# Antibody Fv variants at a mixed polar and nonpolar site on YebV

This site on YebV, an uncharacterized *Escherichia coli* protein, posed a mixed chemical problem. A binder had to cover aromatic and aliphatic side chains while accommodating nearby charges and exposed backbone groups, which are costly to bury without partners. Variants of an antibody Fv were ranked against it, each made from and compared with the best design so far, the current lead. All structures and effects on binding were computed rather than measured.

Target sequence: MKTSVRIGAFEIDDGELHGESPGDRTLTIPCKSDPDLCMQLDAWDAETSIPALLNGEHSVLYRTRYDQQSDAWIMRLA

Starting Fv: VH: EVQLVQSGAEVKKPGSSVKVSCKASGYTSTDYSDSWVRQAPGQGLEWMGEIDTSDGSTYYAQKFQGRVTITADESTSTAYMELSSLRSEDTAVYYCARSEYAGDPALIYWGQGTLVTVSS VL: NFMLTQPHSVSESPGKTVTISCTRSSGNIGINFVQWYQQRPGSAPTTVIYRIDERPSGVPDRFSGSIDSSSNSASLTISGLKTEDEADYYCQSDDSRLRVAVFGGGTKLTVL

Predicted complex (target, then binder):
Amino acid sequence: MKTSVRIGAFEIDDGELHGESPGDRTLTIPCKSDPDLCMQLDAWDAETSIPALLNGEHSVLYRTRYDQQSDAWIMRLA
Amino acid sequence: EVQLVQSGAEVKKPGSSVKVSCKASGYTSTDYSDSWVRQAPGQGLEWMGEIDTSDGSTYYAQKFQGRVTITADESTSTAYMELSSLRSEDTAVYYCARSEYAGDPALIYWGQGTLVTVSS
Amino acid sequence: NFMLTQPHSVSESPGKTVTISCTRSSGNIGINFVQWYQQRPGSAPTTVIYRIDERPSGVPDRFSGSIDSSSNSASLTISGLKTEDEADYYCQSDDSRLRVAVFGGGTKLTVL
């Protein structure tokens, strides 16, 4: 599902939300959408809780992995 | 709407401990973060720590690490802050503040404050 | 961690516009949300801005928030100043890695 994502002052409109079950949802953040956001995600770690808005709704994100094929960060929803 | 009511003012001696409570009305079933912020006379706001009720995790400002303990009783919608080894410079108004959602950094709801006076 | 620096005081006449700055000492101000709190004398703080530029219900739209990347700062702007706006104002942001909040030193707004 296409998702607007806001983290601090960073905002992209082409996030991809996957999964339907609580605890199984992931969010894909394309690095091409905002390379500076991508660099900030890279500077954090998997234990950092990241407050975010997904389509205007509060969520907390955790980093899981960088996907080289899609050039994107894969995030877990808390 | 959530309203936060704190326990009453306290006068304490140096070396003792104080425990301030913060009870919410306007019940919600969602998890939240409860934060504690103090203000010494004539001074600014100073963040002390928080509890995230979704998993019970606590986070403390380094200045208070080892002296402050924040707990929550979700069955009564009450959070507590205990500060030990009190000194005169701990004289302050202690505020609880609460987010709408766990992990949300925005302190949306504020208690009325609790004056703690530490007299030598 | 980082510090948030605010001017100690600002003043302006009723009907005018004031801007209160909040400068982050290290790291990009834009990586975290920024909140603004108002505290009238003898009262608990209340929230006037959260998530950089959002207003809680009941806060008039003459209060606004913004980020300036070039100065690494957030700003609270109050237009159409009223005498009731006279208060102390605090910015707050977080260190996400440590999950600790950081408050600015506060700004006393005087409306003359």
């Amino acid at each position: 599902m296409k998702t607007s994502v806001r983290i601090g002052a960073f905002e992209i409109d082409d996030g991809e939300l996957h999964g339907e079950s609580p605890g199984d949802r992931t969010l894909t953040i394309p690095c091409k959408s905002d390379p500076d956001l991508c660099m900030q995600l890279d500077a954090w770690d998997a234990e950092t809780s990241i407050p975010a808005l997904l389509n205007g709704e509060h969520s907390v994100l955790y980093r899981t992995r960088y996907d080289q094929q899609s050039d994107a960060w894969i995030m877990r929803l808390a | 709407e959530v309203q936060l009511v704190q326990s009453g003012a306290e006068v304490k001696k140096p070396g003792s401990s104080v425990k301030v409570s913060c009870k919410a009305s306007g019940y919600t079933s969602t998890d939240y973060s409860d934060s504690w912020v103090r203000q010494a006379p004539g001074q600014g706001l100073e963040w002390m720590g928080e509890i995230d009720t979704s998993d019970g995790s606590t986070y403390y400002a380094q200045k208070f690490q080892g002296r402050v303990t924040i707990t929550a009783d979700e069955s009564t919608s009450t959070a507590y802050m205990e500060l030990s080894s009190l000194r005169s410079e701990d004289t302050a108004v202690y505020y609880c503040a609460r987010s709408e959602y766990a992990g949300d950094p925005a302190l949306i709801y504020w208690g009325q404050g609790t004056l703690v006076t530490v007299s030598s | 961690n980082f510090m948030l620096t605010q001017p100690h005081s600002v003043s302006e006449s009723p009907g005018k516009t004031v801007t209160i700055s909040c400068t982050r000492s290290s790291g990009n101000i834009g990586i975290n949300f920024v909140q603004w709190y108002q505290q009238r004398p003898g009262s608990a703080p209340t929230t006037v801005i959260y998530r950089i530029d959002e207003r809680p219900s009941g806060v008039p739209d003459r209060f606004s928030g913004s980020i300036d990347s070039s100065s690494n700062s957030a700003s609270l702007t109050i237009s159409g100043l009223k005498t009731e706006d006279e208060a102390d104002y605090y910015c707050q942001s977080d260190d996400s890695r440590l999950r600790v909040a950081v408050f600015g030193g506060g700004t006393k707004l005087t409306v003359l």

Numbering is sequential along each chain, not by an antibody scheme. Binder residues are marked heavy-chain or light-chain, and unmarked residues belong to the target.

In the starting model, CDR-H3 met target His58 and Pro51, and CDR-L2 formed salt bridges with Arg6. CDR-L1 reached from Ala9 to Trp44, while CDR-L3 lay along the loop carrying Trp44, Asp45 and Ser49.

## The Ala9–Phe10 edge

The first mutant combined heavy-chain Y101H with light-chain G30M. The tyrosine had rested against His58, and the glycine had made a backbone hydrogen bond with Ala9. The pair was predicted to boost binding and became the current lead. Histidine still met His58, while methionine kept the bond and added packing against Ala9 and Phe10, a plausible but not isolated source of the gain.

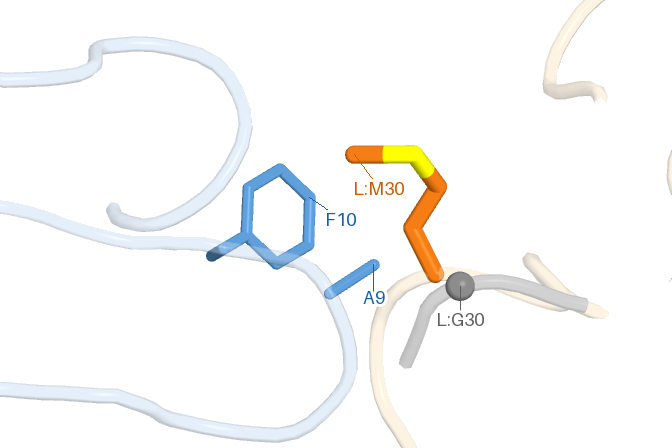
Light-chain G30M beside Ala9 and Phe10, with the old side chain gray, the new one orange and target residues blue. Dashes in these pictures mark polar contacts in a single prediction; the discussion ignores those that don't recur across predictions.

Light-chain M30K/D94H/R97K replaced that methionine, an aspartate without stable target contact, and an arginine that grazed Ala43, Trp44 and Thr48. Predicted binding rose slightly, and all three edits were carried forward. Light-chain Lys30 preserved the methionine's contacts, probably through its aliphatic stem, light-chain His94 reached Pro51, and light-chain Lys97 stayed peripheral.

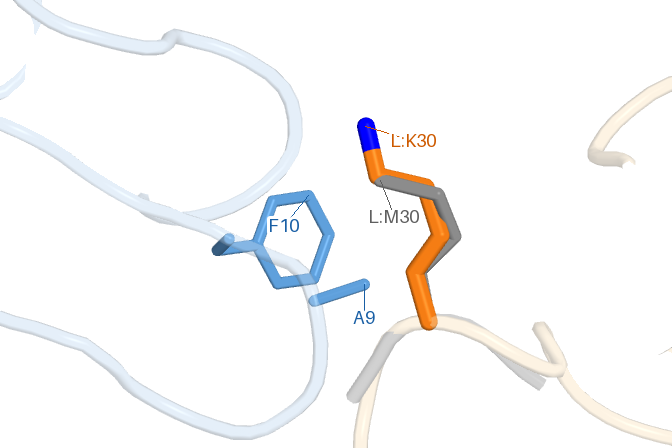
Light-chain M30K beside target Ala9 and Phe10.

Heavy-chain H101Q and light-chain K30V/K97W altered the histidine on His58, the lysine on Ala9 and Phe10, and the lysine near Asp45. This mutant was predicted to diminish binding greatly and was dropped. Glutamine and valine kept their predecessors' partners, and tryptophan lay against Asp45, so the contacts did not explain the loss.

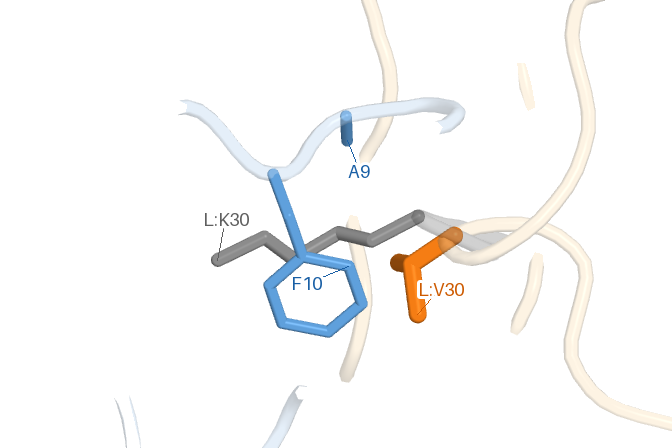
Light-chain K30V with target Ala9 and Phe10.

## The surface around Ser49 and Pro51

Light-chain S96L/K97N/R99N changed a serine lying against Trp44 and two basic residues that only brushed the target. The set was predicted to diminish binding, leaving the current lead in place. Leucine covered Trp44, Thr48 and Pro51, but light-chain His94 lost Pro51 and the asparagines made little or no contact. Crowding by leucine or the removal of positive charge near Asp45 may have contributed.

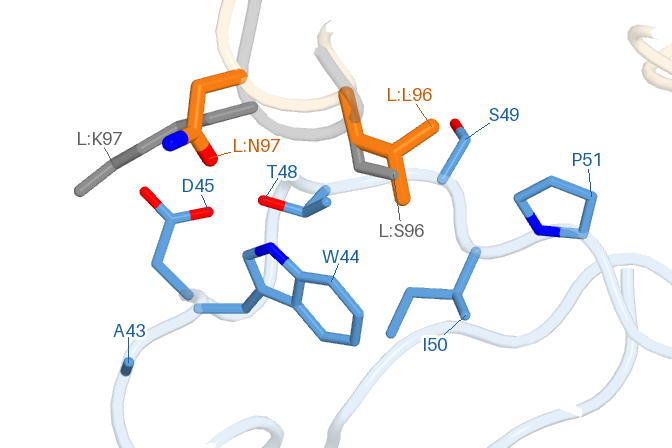
Light-chain S96L/K97N near target Trp44, Asp45, Thr48 and Pro51.

Heavy-chain G103F accompanied light-chain R51W/H94V. The glycine had skimmed Pro51, His58 and Val60, the arginine had engaged Arg6 and Leu53, and the histidine had touched Pro51. Modelled binding diminished, and the edits were not kept. Both new aromatic rings found packing partners, but valine made no lasting contact. Heavy-chain Ala102 also lost its hydrogen bond to His58, and light-chain Glu54 its salt bridge to Arg6, suggesting that added bulk displaced useful polar interactions.

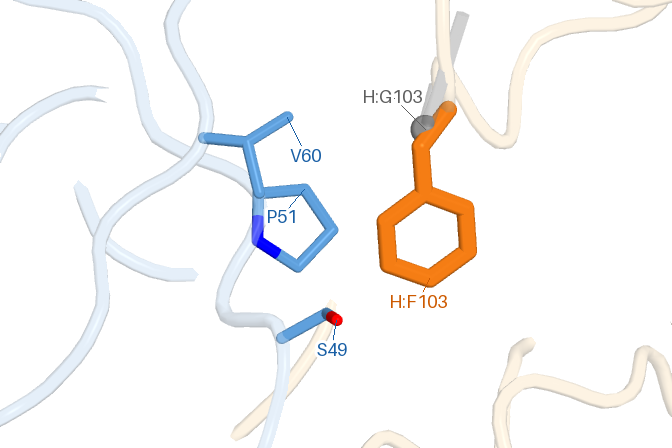
Heavy-chain G103F with target Ser49, Pro51 and Val60.

## From Gly8 to Trp44

Heavy-chain D34I and light-chain I31N replaced a noncontacting aspartate and an isoleucine set against Phe10, Gln40 and Trp44. Predicted binding was essentially unchanged, so the current lead stood. Asparagine gave up Phe10 but hydrogen-bonded to Gln40, and light-chain Lys97 paired with Asp45. The polar gains may have offset the lost packing.

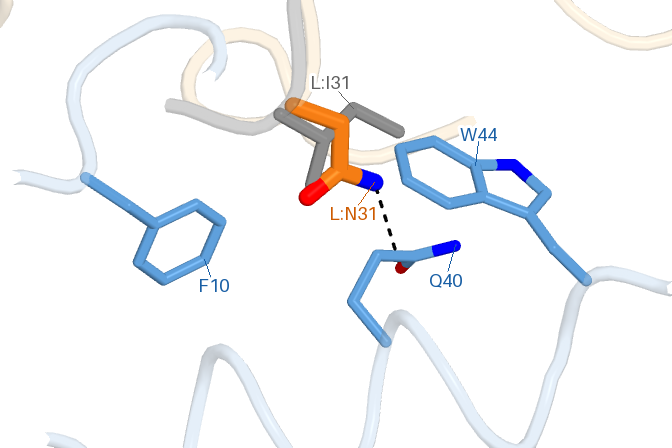
Light-chain I31N among target Phe10, Gln40 and Trp44.

Heavy-chain A102S and light-chain I52V edited an alanine with a backbone hydrogen bond to His58 and an isoleucine covering Gly8 and Ala9. The mutant was predicted to preserve binding and was not adopted. Serine retained the bond, which needs no particular side chain. Valine lost Gly8, while light-chain Ile67 reached Ala9, perhaps compensating.

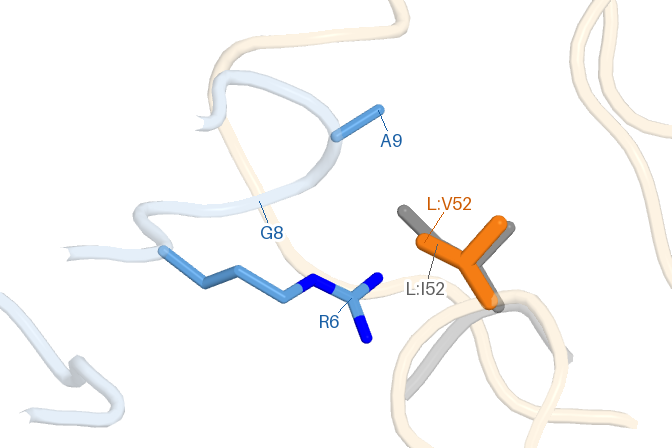
Light-chain I52V near target Arg6, Gly8 and Ala9.

Heavy-chain H101Y returned tyrosine to the position facing His58, and light-chain N32Y replaced an asparagine in marginal contact with Gly8 and Trp44. Together they were predicted to boost binding slightly, and this mutant became the current lead. Light-chain Tyr32 lay against Trp44, light-chain Ile31 reached Ile7, and light-chain Ser96 hydrogen-bonded to the Ser49 backbone. The added ring may have helped seat both light-chain loops, although neither edit was tested alone.

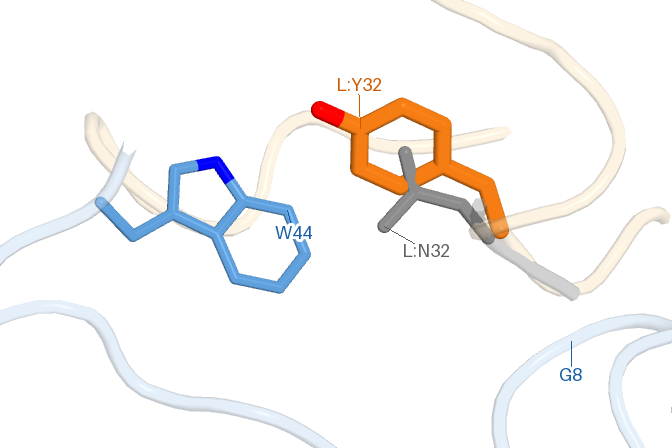
Light-chain N32Y beside target Gly8 and Trp44.

## The CDR-L1 and CDR-L3 contacts

Light-chain I31L/Y32N/S96N changed the isoleucine spanning Ile7, Phe10, Gln40 and Trp44, the tyrosine on Trp44, and the serine bonded to Ser49. The combination was predicted to diminish binding and was set aside. Leucine missed Ile7, light-chain Asn32 left Trp44, and light-chain Asn96 lacked the bonds to Ser49, consistent with a looser fit across both loops.

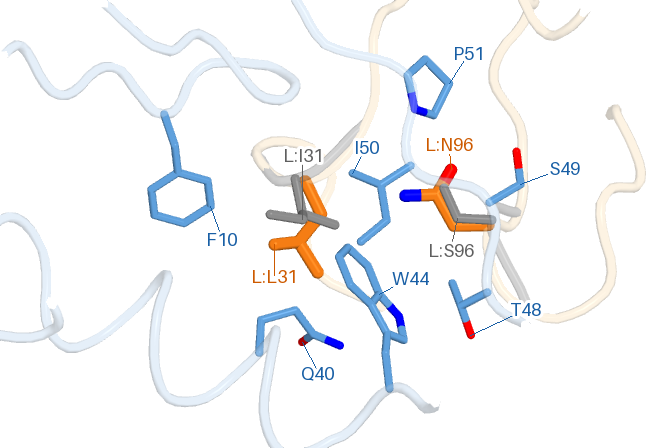
Light-chain I31L/S96N with target Phe10, Gln40, Trp44 and Ser49.

Light-chain K30G/I31F/Y32N altered the same isoleucine and tyrosine, along with the lysine covering Ala9 and Phe10. Computed binding fell, and the current lead was retained. Phenylalanine extended to Asp36 and Leu37 but lost Ile7, glycine kept only its backbone bond, and light-chain Ser96 lost its bonds to Ser49. The larger ring's reach apparently did not repay these losses.

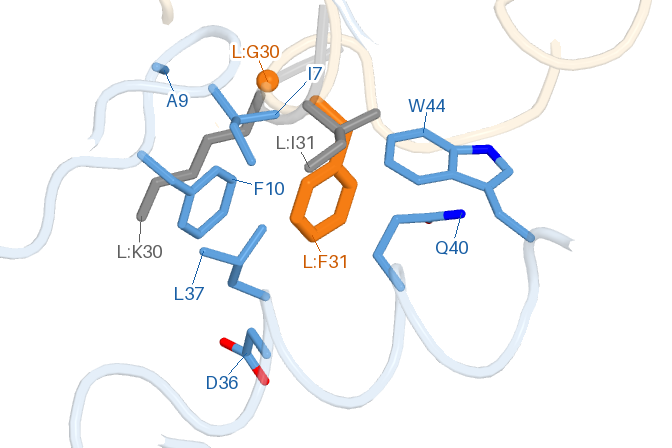
Light-chain K30G/I31F near target Ala9, Phe10, Leu37, Gln40 and Trp44.

Heavy-chain A102S was next joined to light-chain Y32N/S96N, at positions that had engaged His58, Trp44 and Ser49. Little change in binding was predicted, and the edits were not carried forward. The His58 bond persisted, and light-chain Asn96 bonded to the Ser49 backbone. The contrast with light-chain I31L/Y32N/S96N suggested that leucine had been a liability there. Loss of Ile7 contact could not be the whole reason, because light-chain Ile31 lost both Ile7 and Phe10 here.

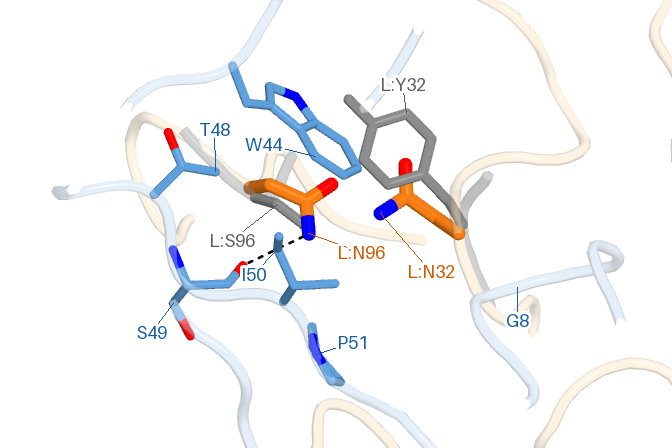
Light-chain Y32N/S96N with target Gly8, Trp44, Ser49 and Pro51.

## Arg6, Phe10 and their surroundings

Light-chain K30I/F33T/D53Q replaced the lysine on Ala9 and Phe10, a phenylalanine spanning Gly8 and Pro51, and an aspartate paired with Arg6. Binding was predicted to diminish sharply, and the mutant was discarded. The complex could not be modelled reliably, so its contacts remained unknown. Removing a central aromatic ring together with a salt bridge was a plausible cause.

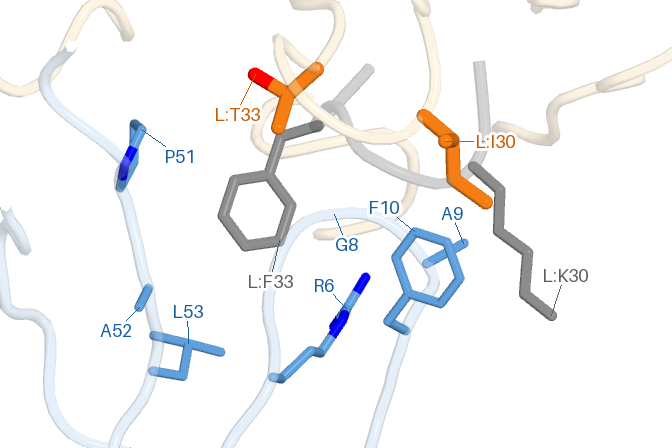
Light-chain K30I/F33T with target Arg6, Gly8, Ala9, Phe10 and Pro51.

Light-chain I31F/Y32N/S96H revisited the isoleucine, tyrosine and serine clustered on Trp44. It was predicted to diminish binding and did not replace the current lead. Phenylalanine again reached Asp36 and Leu37, and histidine touched Trp44 and Ile50 without bonding to Ser49. Even with a new salt bridge from light-chain Lys30 to Asp36, the rearranged cluster seemed to fit less well.

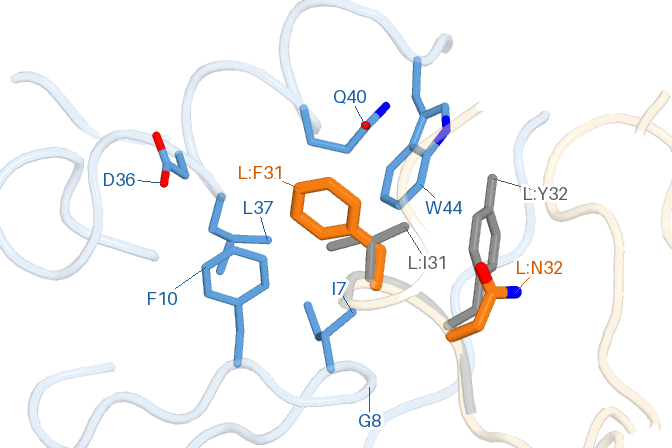
Light-chain I31F/Y32N among target Phe10, Asp36, Leu37, Gln40 and Trp44.

Heavy-chain A102S and light-chain I31L/S96H changed the alanine bonded to His58 and the isoleucine and serine beside Trp44. Predicted binding declined, so these edits were also left behind. Histidine touched Trp44, Thr48 and Pro51 and bonded to Ser49, but leucine missed Ile7 and light-chain Tyr32 lost Trp44. The altered shapes may have disturbed packing around the target's indole ring.

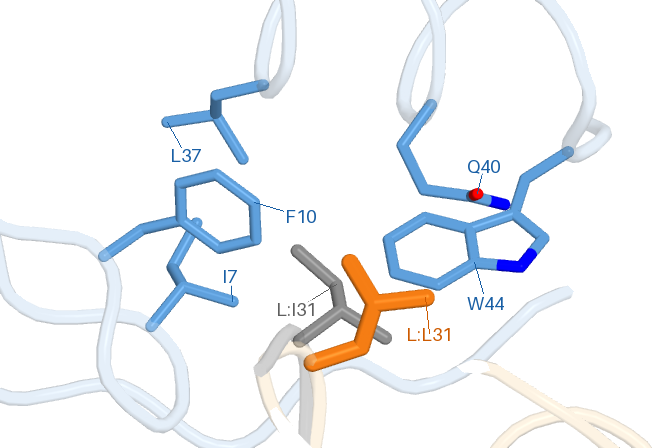
Light-chain I31L with target Ile7, Phe10, Leu37, Gln40 and Trp44.

Heavy-chain A102V and light-chain K30F replaced the alanine bonded to His58 and the lysine lying over Ala9 and Phe10. The pair was predicted to diminish binding and was not retained. Both positions kept their contacts, yet light-chain Ser96 and light-chain Arg99 lost hydrogen bonding to Ser49, the serine only in part. The bulkier residues may have shifted the Fv on the target.

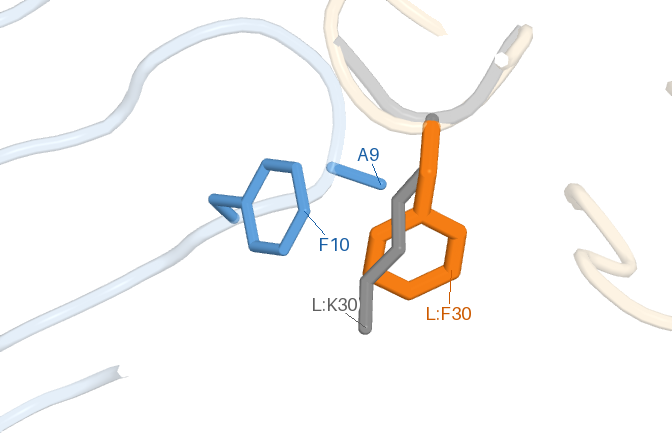
Light-chain K30F beside target Ala9 and Phe10.

## The interface as a whole

The best design overall carried light-chain G30K/N32Y/D94H/R97K with the starting heavy chain. It was predicted to bind far better than the start, and its interface was modelled with confidence.

Final Fv: VH: EVQLVQSGAEVKKPGSSVKVSCKASGYTSTDYSDSWVRQAPGQGLEWMGEIDTSDGSTYYAQKFQGRVTITADESTSTAYMELSSLRSEDTAVYYCARSEYAGDPALIYWGQGTLVTVSS VL: NFMLTQPHSVSESPGKTVTISCTRSSGNIKIYFVQWYQQRPGSAPTTVIYRIDERPSGVPDRFSGSIDSSSNSASLTISGLKTEDEADYYCQSHDSKLRVAVFGGGTKLTVL

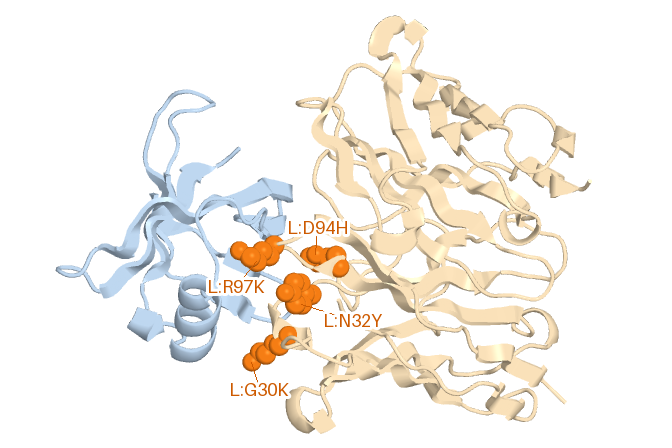
The final complex, with YebV pale blue, the Fv pale orange and side chains that differ from the start as orange spheres.

The predictions favored an interface carried mainly by the light chain. Light-chain position 30 suited a long, flexible side chain, lysine or methionine, lying over Ala9 and Phe10. Around target Trp44, the preferred set was a branched light-chain Ile31, an aromatic light-chain Tyr32 and a small light-chain Ser96 able to bond to Ser49, although asparagine was tolerated at each in some combinations.

The best model also placed the rings of light-chain Phe33 and light-chain His94 on Pro51, acids at light-chain positions 53 and 54 against Arg6, and basic residues at light-chain positions 97 and 99 by Asp45 and Ser49. Target His58 took a ring at heavy-chain position 101 and a backbone bond from a small residue at heavy-chain position 102.

The predictions disfavored combinations containing valine, isoleucine or phenylalanine at light-chain position 30, leucine or phenylalanine at light-chain position 31, or leucine or histidine at light-chain position 96. The same held for sets that removed light-chain Phe33 and light-chain Asp53 or added large aromatics to CDR-H3, CDR-L2 or CDR-L3. Because edits came in groups, these preferences remained inferences, but extra packing often failed to help when existing hydrogen bonds or salt bridges were lost with it.